# Tuning a helical minibinder against a manganese transport regulator

The target, a manganese transport regulator from Bacillota: MKFRRTTEDYLKTIYLLSQKTEVHGTYIAEALRVSKPTVSISLKALEQEGYLMRDENRAFCLTEAGLKIAKATYERHQTFQTLL

The starting design, a 63-residue minibinder: HSARERRIARLEAMLPANRFALSQAKRALRRSSSREERRFLKQIIFYLEAMIDYVLDELEEAQ

In silico complex, binder last:
């Protein structure tokens, strides 16, 4: 049974990856353990919703809206880990 | 030809028909005033764009 990934998981993952490398769908698929076709569908949806865009190299960049969600998600997860 | 070269050729062969279909779907959407037809066309465009992005990403990886 495959594990489902939320929008927040995708945006956080992209945020973290972007700090170290150009972000491509293959890296996202590996990080989230999701099939490449599934990632392509999810990323297109995030693009249409205005959270994500591609640059000239086909790498992903977060929009202002996407970054806001990614940072909030990251901070929430850090707070949870600190209380445990 | 190697397995990698055969995969690249198959991936490249997928692009022209899908790009043409996408162009035609976008043209139809610009001309449509039907709510149902527009929703259907937007759905077709979404999946075509996702398919083309998948193929381009796979081509980049294979090369």
């Amino acid at each position: 049974m495959k594990f489902r990934r939320t929008t927040e998981d995708y945006l956080k993952t992209i945020y973290l990856l972007s700090q170290k490398t150009e972000v491509h769908g293959t890296y996202i698929a590996e990080a989230l353990r999701v099939s490449k076709p599934t990632v392509s569908i999810s990323l297109k949806a995030l693009e249409q919703e205005g959270y994500l865009m591609r640059d000239e190299n086909r790498a992903f960049c977060l929009t202002e809206a996407g970054l806001k969600i990614a940072k909030a998600t990251y901070e929430r997860h850090q707070t949870f880990q600190t209380l445990l | 030809h190697s397995a990698r070269e055969r995969r690249i050729a198959r991936l490249e062969a997928m692009l022209p028909a899908n790009r043409f279909a996408l162009s035609q779907a976008k043209r139809a959407l610009r001309r449509s005033s039907s709510r149902e037809e527009r929703r259907f066309l937007k759905q077709i465009i979404f999946y075509l764009e996702a398919m083309i992005d998948y193929v381009l990403d796979e081509l980049e990886e294979a090369q």

The site centres on a target helix bearing K36, P37, I41, K44, A45, E47 and Q48, with T26, strand residue R54 and loop residue R58 nearby. The binder meets it with helix 2. Binder F46 and A50 rest against target I41 and K44, while binder Y54 lies over target K36 and P37. Binder D53, D57 and E58 form salt bridges to the site's lysines and arginines.

All structures and binding effects described here are computed, not measured. Each mutant is made from, and compared with, the best design so far.

## 1. R7E, L56E and E60F

Together, R7E, L56E and E60F leave predicted affinity about the same. Position 56 trades packing against target R58 for a salt bridge, and binder F60 rests on target N57 and R58, which the glutamate only grazed. Position 7 stays off the interface. Binder D53, however, loses its backbone hydrogen bond to target R58, and binder R4 approaches the like-charged target K36. These effects may cancel, and the starting design is retained.

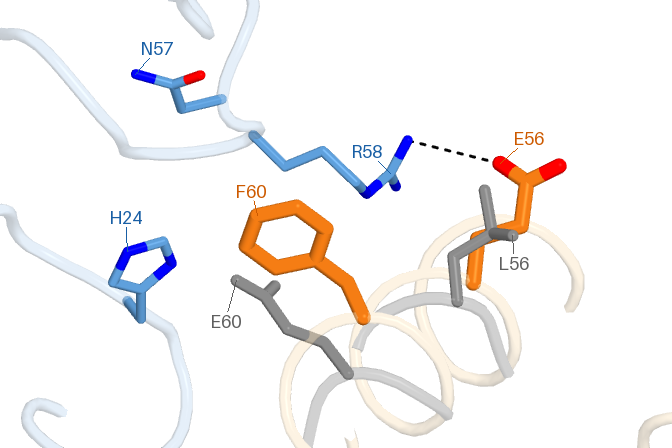
E60F and L56E beside target H24, N57 and R58, with old side chains in gray, new ones in orange and target residues in blue. Each close-up shows one of several predicted models, with close polar atoms joined by dashes; the text follows the consensus of the predictions, so the two can differ.

## 2. A17I and E60P

The mutant carrying A17I and E60P is predicted to destabilize the complex. Binder A17, in helix 1, has no lasting target contact, and E60 only brushes target H24, N57 and R58, yet the mutant cannot be placed reliably. Proline lacks the amide hydrogen that a helix needs, so it may fray the end of helix 2. Neither replacement is kept.

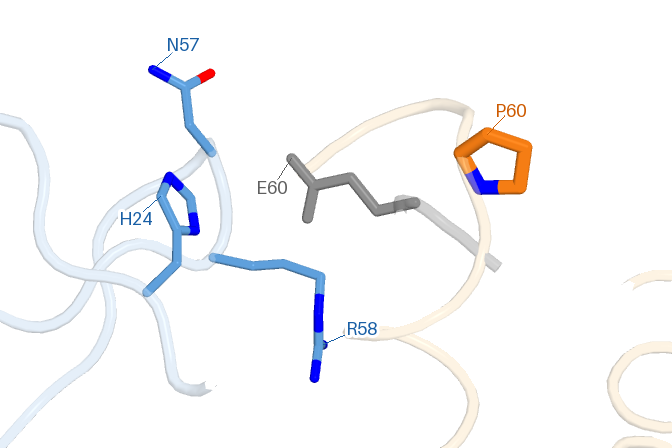
E60P with target H24, N57 and R58.

## 3. A9R, A21G and E60P

With A9R, A21G and E60P, predicted affinity falls. Neither alanine steadily touches the target, and the mutant's binding mode is uncertain. The proline shared with mutant 2 is a plausible cause, although flexible glycine could also weaken helix 1. The starting design stays.

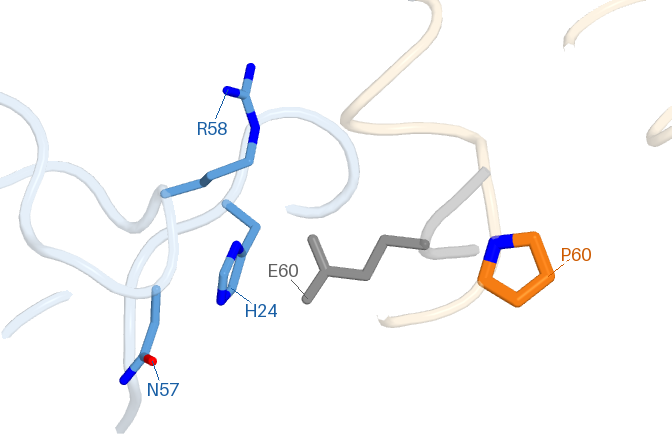
E60P in this mutant, near target H24, N57 and R58.

## 4. D53N, L56R and D57I

Combining D53N, L56R and D57I brings a large predicted loss. In the starting design, D53 forms salt bridges with target K44 and R58, and D57 with target R54 and R58. The mutant removes both charges and puts a positive side chain where L56 lay against target R58. No dependable arrangement emerges, probably because attraction gives way to repulsion, and the mutant is dropped.

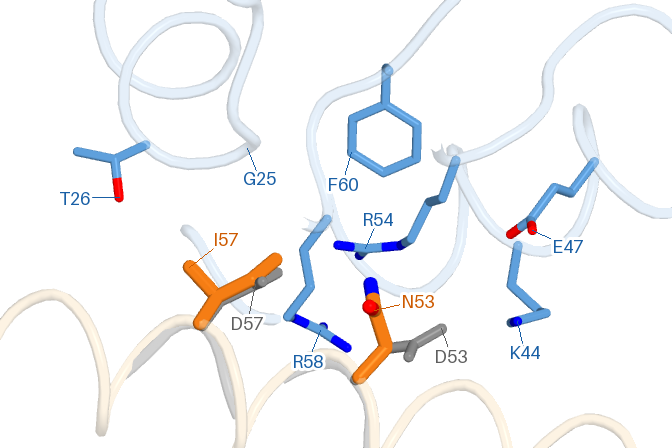
D53N and D57I overlaid on the earlier pose, among target residues including K44, E47, R54 and R58.

## 5. F46L and D57E

Predicted affinity falls sharply with F46L and D57E, so the pair is set aside. Binder F46 had covered target I41, K44, A45 and Q48, while D57 paired with target R54 and R58. Leucine remains hydrophobic and glutamate remains acidic, yet the mutant finds no convincing fit. Glutamate's extra methylene may misplace the charge, but this mutant alone cannot separate the replacements.

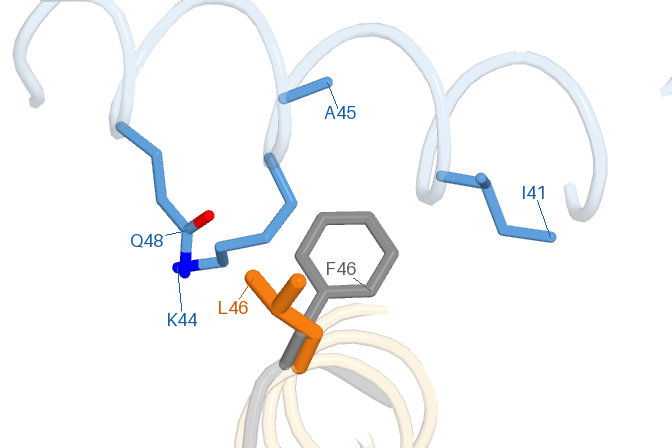
F46L overlaid on the earlier pose, with target I41, K44, A45 and Q48.

## 6. D53G and D57E

D53G with D57E is predicted to destabilize the complex severely. Both aspartates that engaged target K44, R54 and R58 are altered, and the new contacts cannot be assigned. Glycine removes a carboxylate and favors helix poorly, which may compound any mismatch from the longer acid at 57. The starting design remains the best so far.

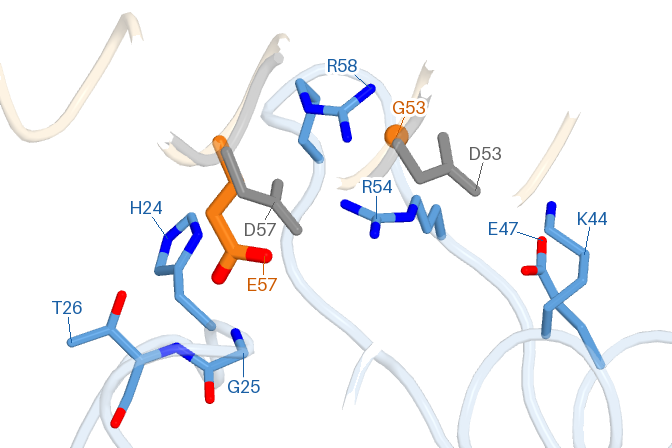
D53G and D57E superimposed on the earlier pose, near target residues including K44, R54 and R58.

## 7. F46L and E60M

Pairing F46L with E60M yields a predicted gain. Binder L46 touches target K44 and A45, giving up phenylalanine's reach to I41 and Q48. Binder M60 lies against target R58, which glutamate only skimmed, and binder E49 gains a hydrogen bond to target Q48.

Methionine plausibly suits the hydrocarbon stem of the arginine, though neither replacement is tested alone. Since leucine is tolerated here, D57E becomes the likelier cause of the loss in mutant 5. Both F46L and E60M are carried forward.

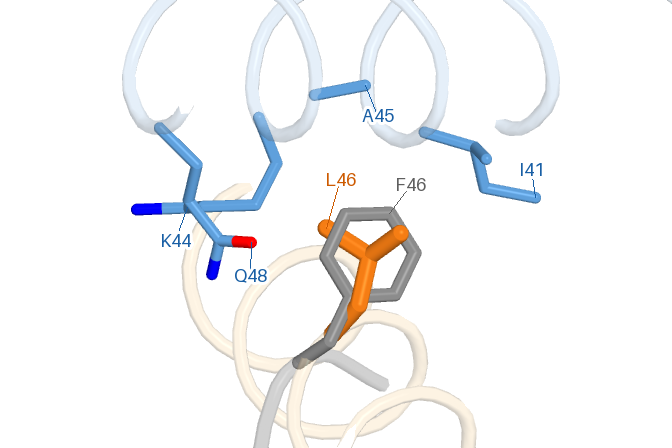
F46L beside target I41, K44, A45 and Q48.

## 8. E49Y and D53E

Introducing E49Y and D53E lowers predicted affinity steeply. Binder E49 had lain along target K44 and hydrogen-bonded to Q48, while binder D53 bridged target K44 and R58. The mutant has no reliable placement. Tyrosine may fit poorly, or the longer acid may miss its partners and meet the negative charge of target E47. Mutant 7 stands.

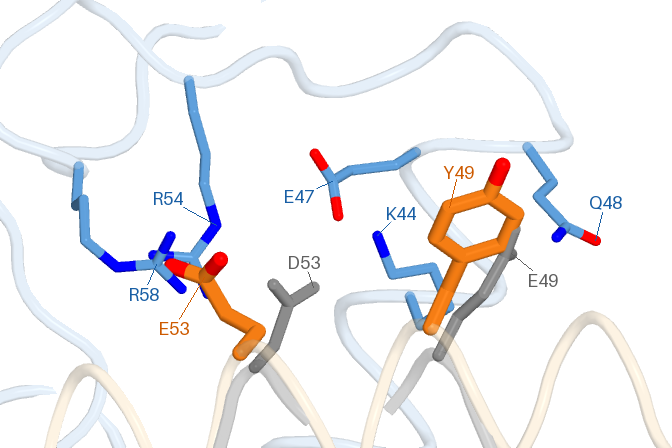
D53E and E49Y overlaid on the earlier pose, with target K44, E47, Q48, R54 and R58.

## 9. E49M, M60R and E61A

A large predicted loss follows from E49M, M60R and E61A. They remove the groups that bonded binder E49 to target Q48 and binder E61 to target T26 and K36, and put arginine where methionine met target R58. The resulting geometry is unresolved, but so positive a shift probably suits this basic site badly. None is adopted.

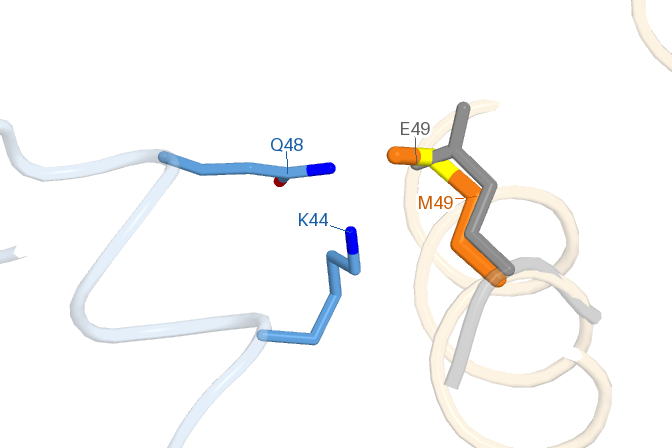
E49M superimposed on the earlier pose, with target K44 and Q48.

## 10. L22V and E36F

L22V and E36F are predicted to stabilize the complex. Neither binder position, 22 in helix 1 or 36 in helix 2, holds a target contact before or after, so contacts do not explain the gain. An effect on the binder's own fold is possible. This mutant becomes the best design so far.

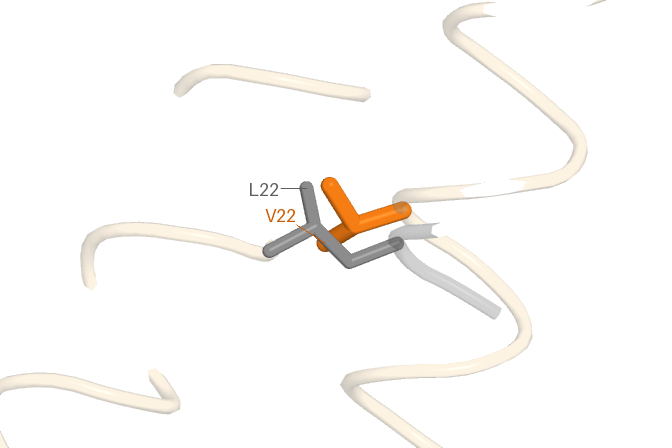
L22V, with no target residue near enough to be shown.

## 11. E49L and D53S

With E49L and D53S, predicted affinity drops far below that of mutant 10, which is retained. Leucine cannot reproduce the hydrogen bond from binder E49 to target Q48, and serine cannot replace the salt bridges from binder D53 to target K44 and R58. Losing both acids may explain why no clear binding mode appears.

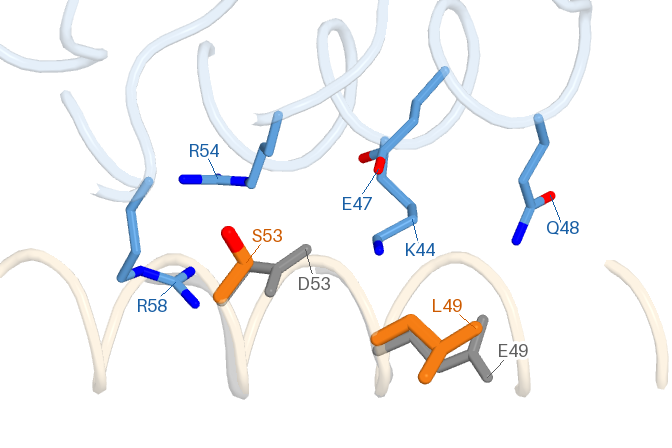
D53S and E49L overlaid on the earlier pose, with target K44, E47, Q48, R54 and R58.

## 12. E49I, D57S and E61Y

The combination of E49I, D57S and E61Y is predicted to destabilize the complex greatly. The original acids reach across the site: 49 to target K44 and Q48, 57 to target R54 and R58, and 61 to target T26 and K36. Neutralizing them all probably erodes the charge match along helix 2. The mutant cannot be positioned with confidence and is discarded.

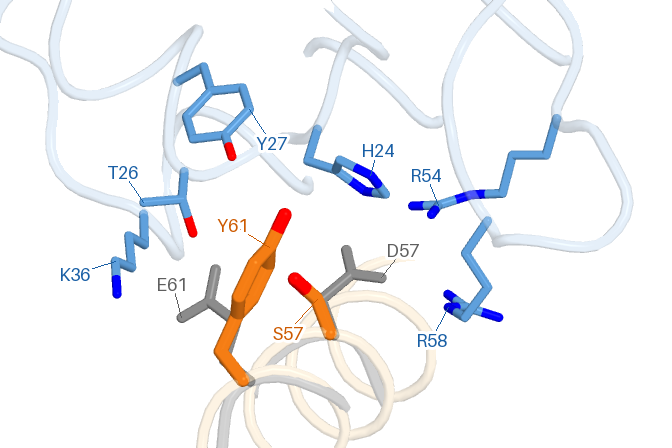
E61Y and D57S superimposed on the earlier pose, among target residues including T26, K36, R54 and R58.

## 13. E49K, A50S and D53S

E49K, A50S and D53S together produce a heavy predicted loss. Lysine brings a like charge to the position beside target K44, serine at 50 adds polarity where alanine met target I41 and K44, and serine at 53 forfeits the salt bridges. Any of these could contribute, and the new contacts are uncertain. Mutant 10 remains the best design so far.

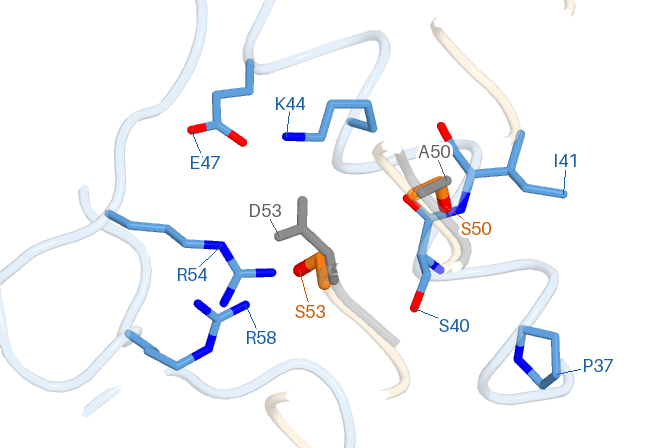
D53S and A50S overlaid on the earlier pose, near target residues including I41, K44 and R58.

## 14. R10G, F40T and V55A

Predicted affinity rises with R10G, F40T and V55A. None of these binder positions steadily touches the target in either form. Elsewhere, however, binder A50 now also reaches target S40, and binder M51 settles against target P37 and I41. The smaller side chains may let helix 2 seat differently, an indirect effect that cannot be assigned to a single replacement. All three are carried forward.

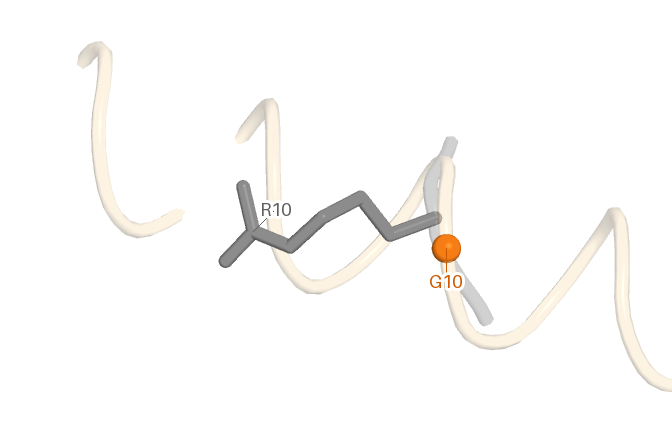
R10G, with no target residue close enough to appear.

## 15. A50L, Y54H and D57E

The mutant bearing A50L, Y54H and D57E shows a large predicted loss. Binder A50 fits closely against target S40, I41 and K44, where leucine may be too bulky. Histidine offers target K36 and P37 a smaller, more polar ring, and D57E is already suspect. With no trustworthy bound structure, these explanations remain open. The replacements are rejected.

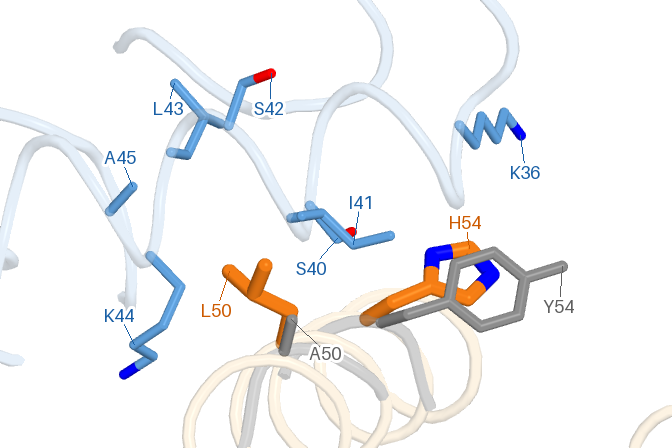
A50L and Y54H overlaid on the earlier pose, with target residues including K36, S40, I41 and K44.

## 16. Y47P and D53N

Y47P and D53N are predicted to destabilize the complex strongly. Binder Y47 rests on target I41 in the best design so far, and a mid-helix proline would remove that ring and could kink helix 2. Asparagine, meanwhile, lacks the charge that paired binder D53 with target K44 and R58. The mutant's placement is doubtful, and mutant 14 is kept.

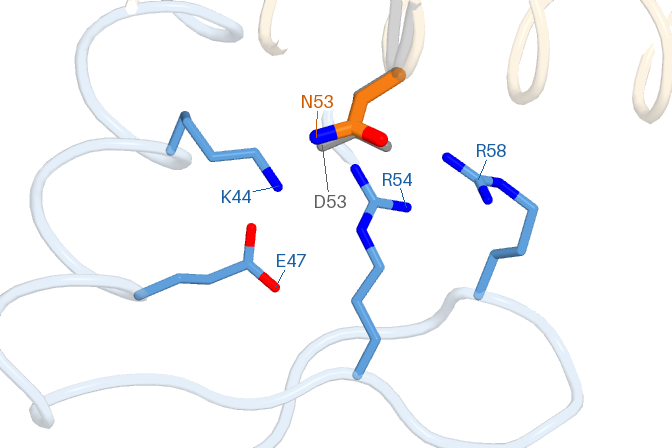
D53N superimposed on the earlier pose, with target K44, E47, R54 and R58.

## 17. D53N and E61D

With D53N and E61D, predicted affinity falls steeply. Binder N53 touches target R54 and hydrogen-bonds to R58, but its salt bridges to K44 and R58 are gone. Binder D61 keeps the hydrogen bond to target T26 and loses the salt bridge to K36, perhaps for lack of reach. A new salt bridge from binder E49 to target K44 apparently cannot compensate. Neither replacement is kept.

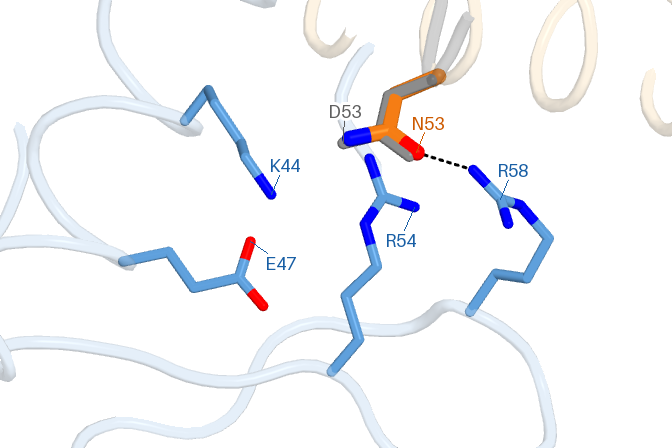
D53N beside target K44, E47, R54 and R58.

## 18. Y54E and M60S

Y54E combined with M60S gives a large predicted loss. Where tyrosine lay against target K36 and P37, glutamate only grazes them and S40, and serine scarcely reaches target R58. Binder M51 loses its hold on target P37 and I41, and binder E58 its salt bridge to target K36, although binder L46 gains contact with target I41. Added negative charge seems a poor substitute for packing, even at a basic site. Mutant 14 stays.

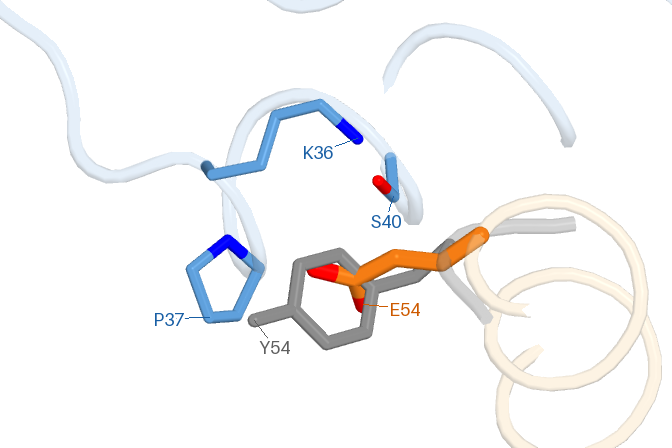
Y54E with target K36, P37 and S40.

## The resulting design

The best design overall is mutant 14: HSARERRIAGLEAMLPANRFAVSQAKRALRRSSSRFERRTLKQIILYLEAMIDYALDELMEAQ

It carries R10G, L22V, E36F, F40T, F46L, V55A and E60M. Its predicted gain over the start is large, and its interface is modelled with confidence. Of the replaced positions, only 46 and 60 touch the target steadily.

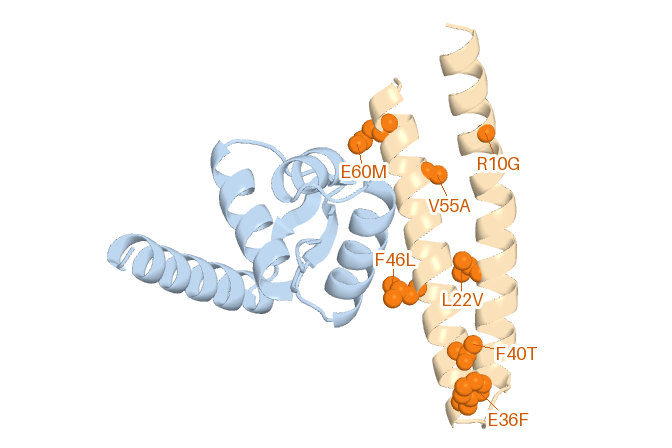
The final complex, with the target in pale blue, the binder in pale orange and side chains that differ from the start as orange spheres.

## What this target wants from a binder

The predictions favor a helix that combines well-placed acids with nonpolar packing. At its centre are aspartates at binder positions 53 and 57, facing target K44, R54 and R58. Every mutant altering either has much lower predicted affinity, even with glutamate, although each also carries other replacements. Flanking glutamates extend the network: binder E49 to target Q48, E58 to target K36, and E61 to target T26 and K36.

For packing, the favored binder has leucine at 46 against target K44 and A45, a small alanine at 50, and Y47, M51 and Y54 over the target surface formed by I41, P37 and K36. Binder L56 and M60 lie against target R58. Positions outside the interface also merit exploration, since changes there accompany predicted gains.

The predictions disfavor combinations that neutralize or resize the central aspartates, add positive charge opposite the target's lysines and arginines, enlarge position 50, exchange the packing side chains at 54 and 60 for smaller polar ones, or put proline in helix 2.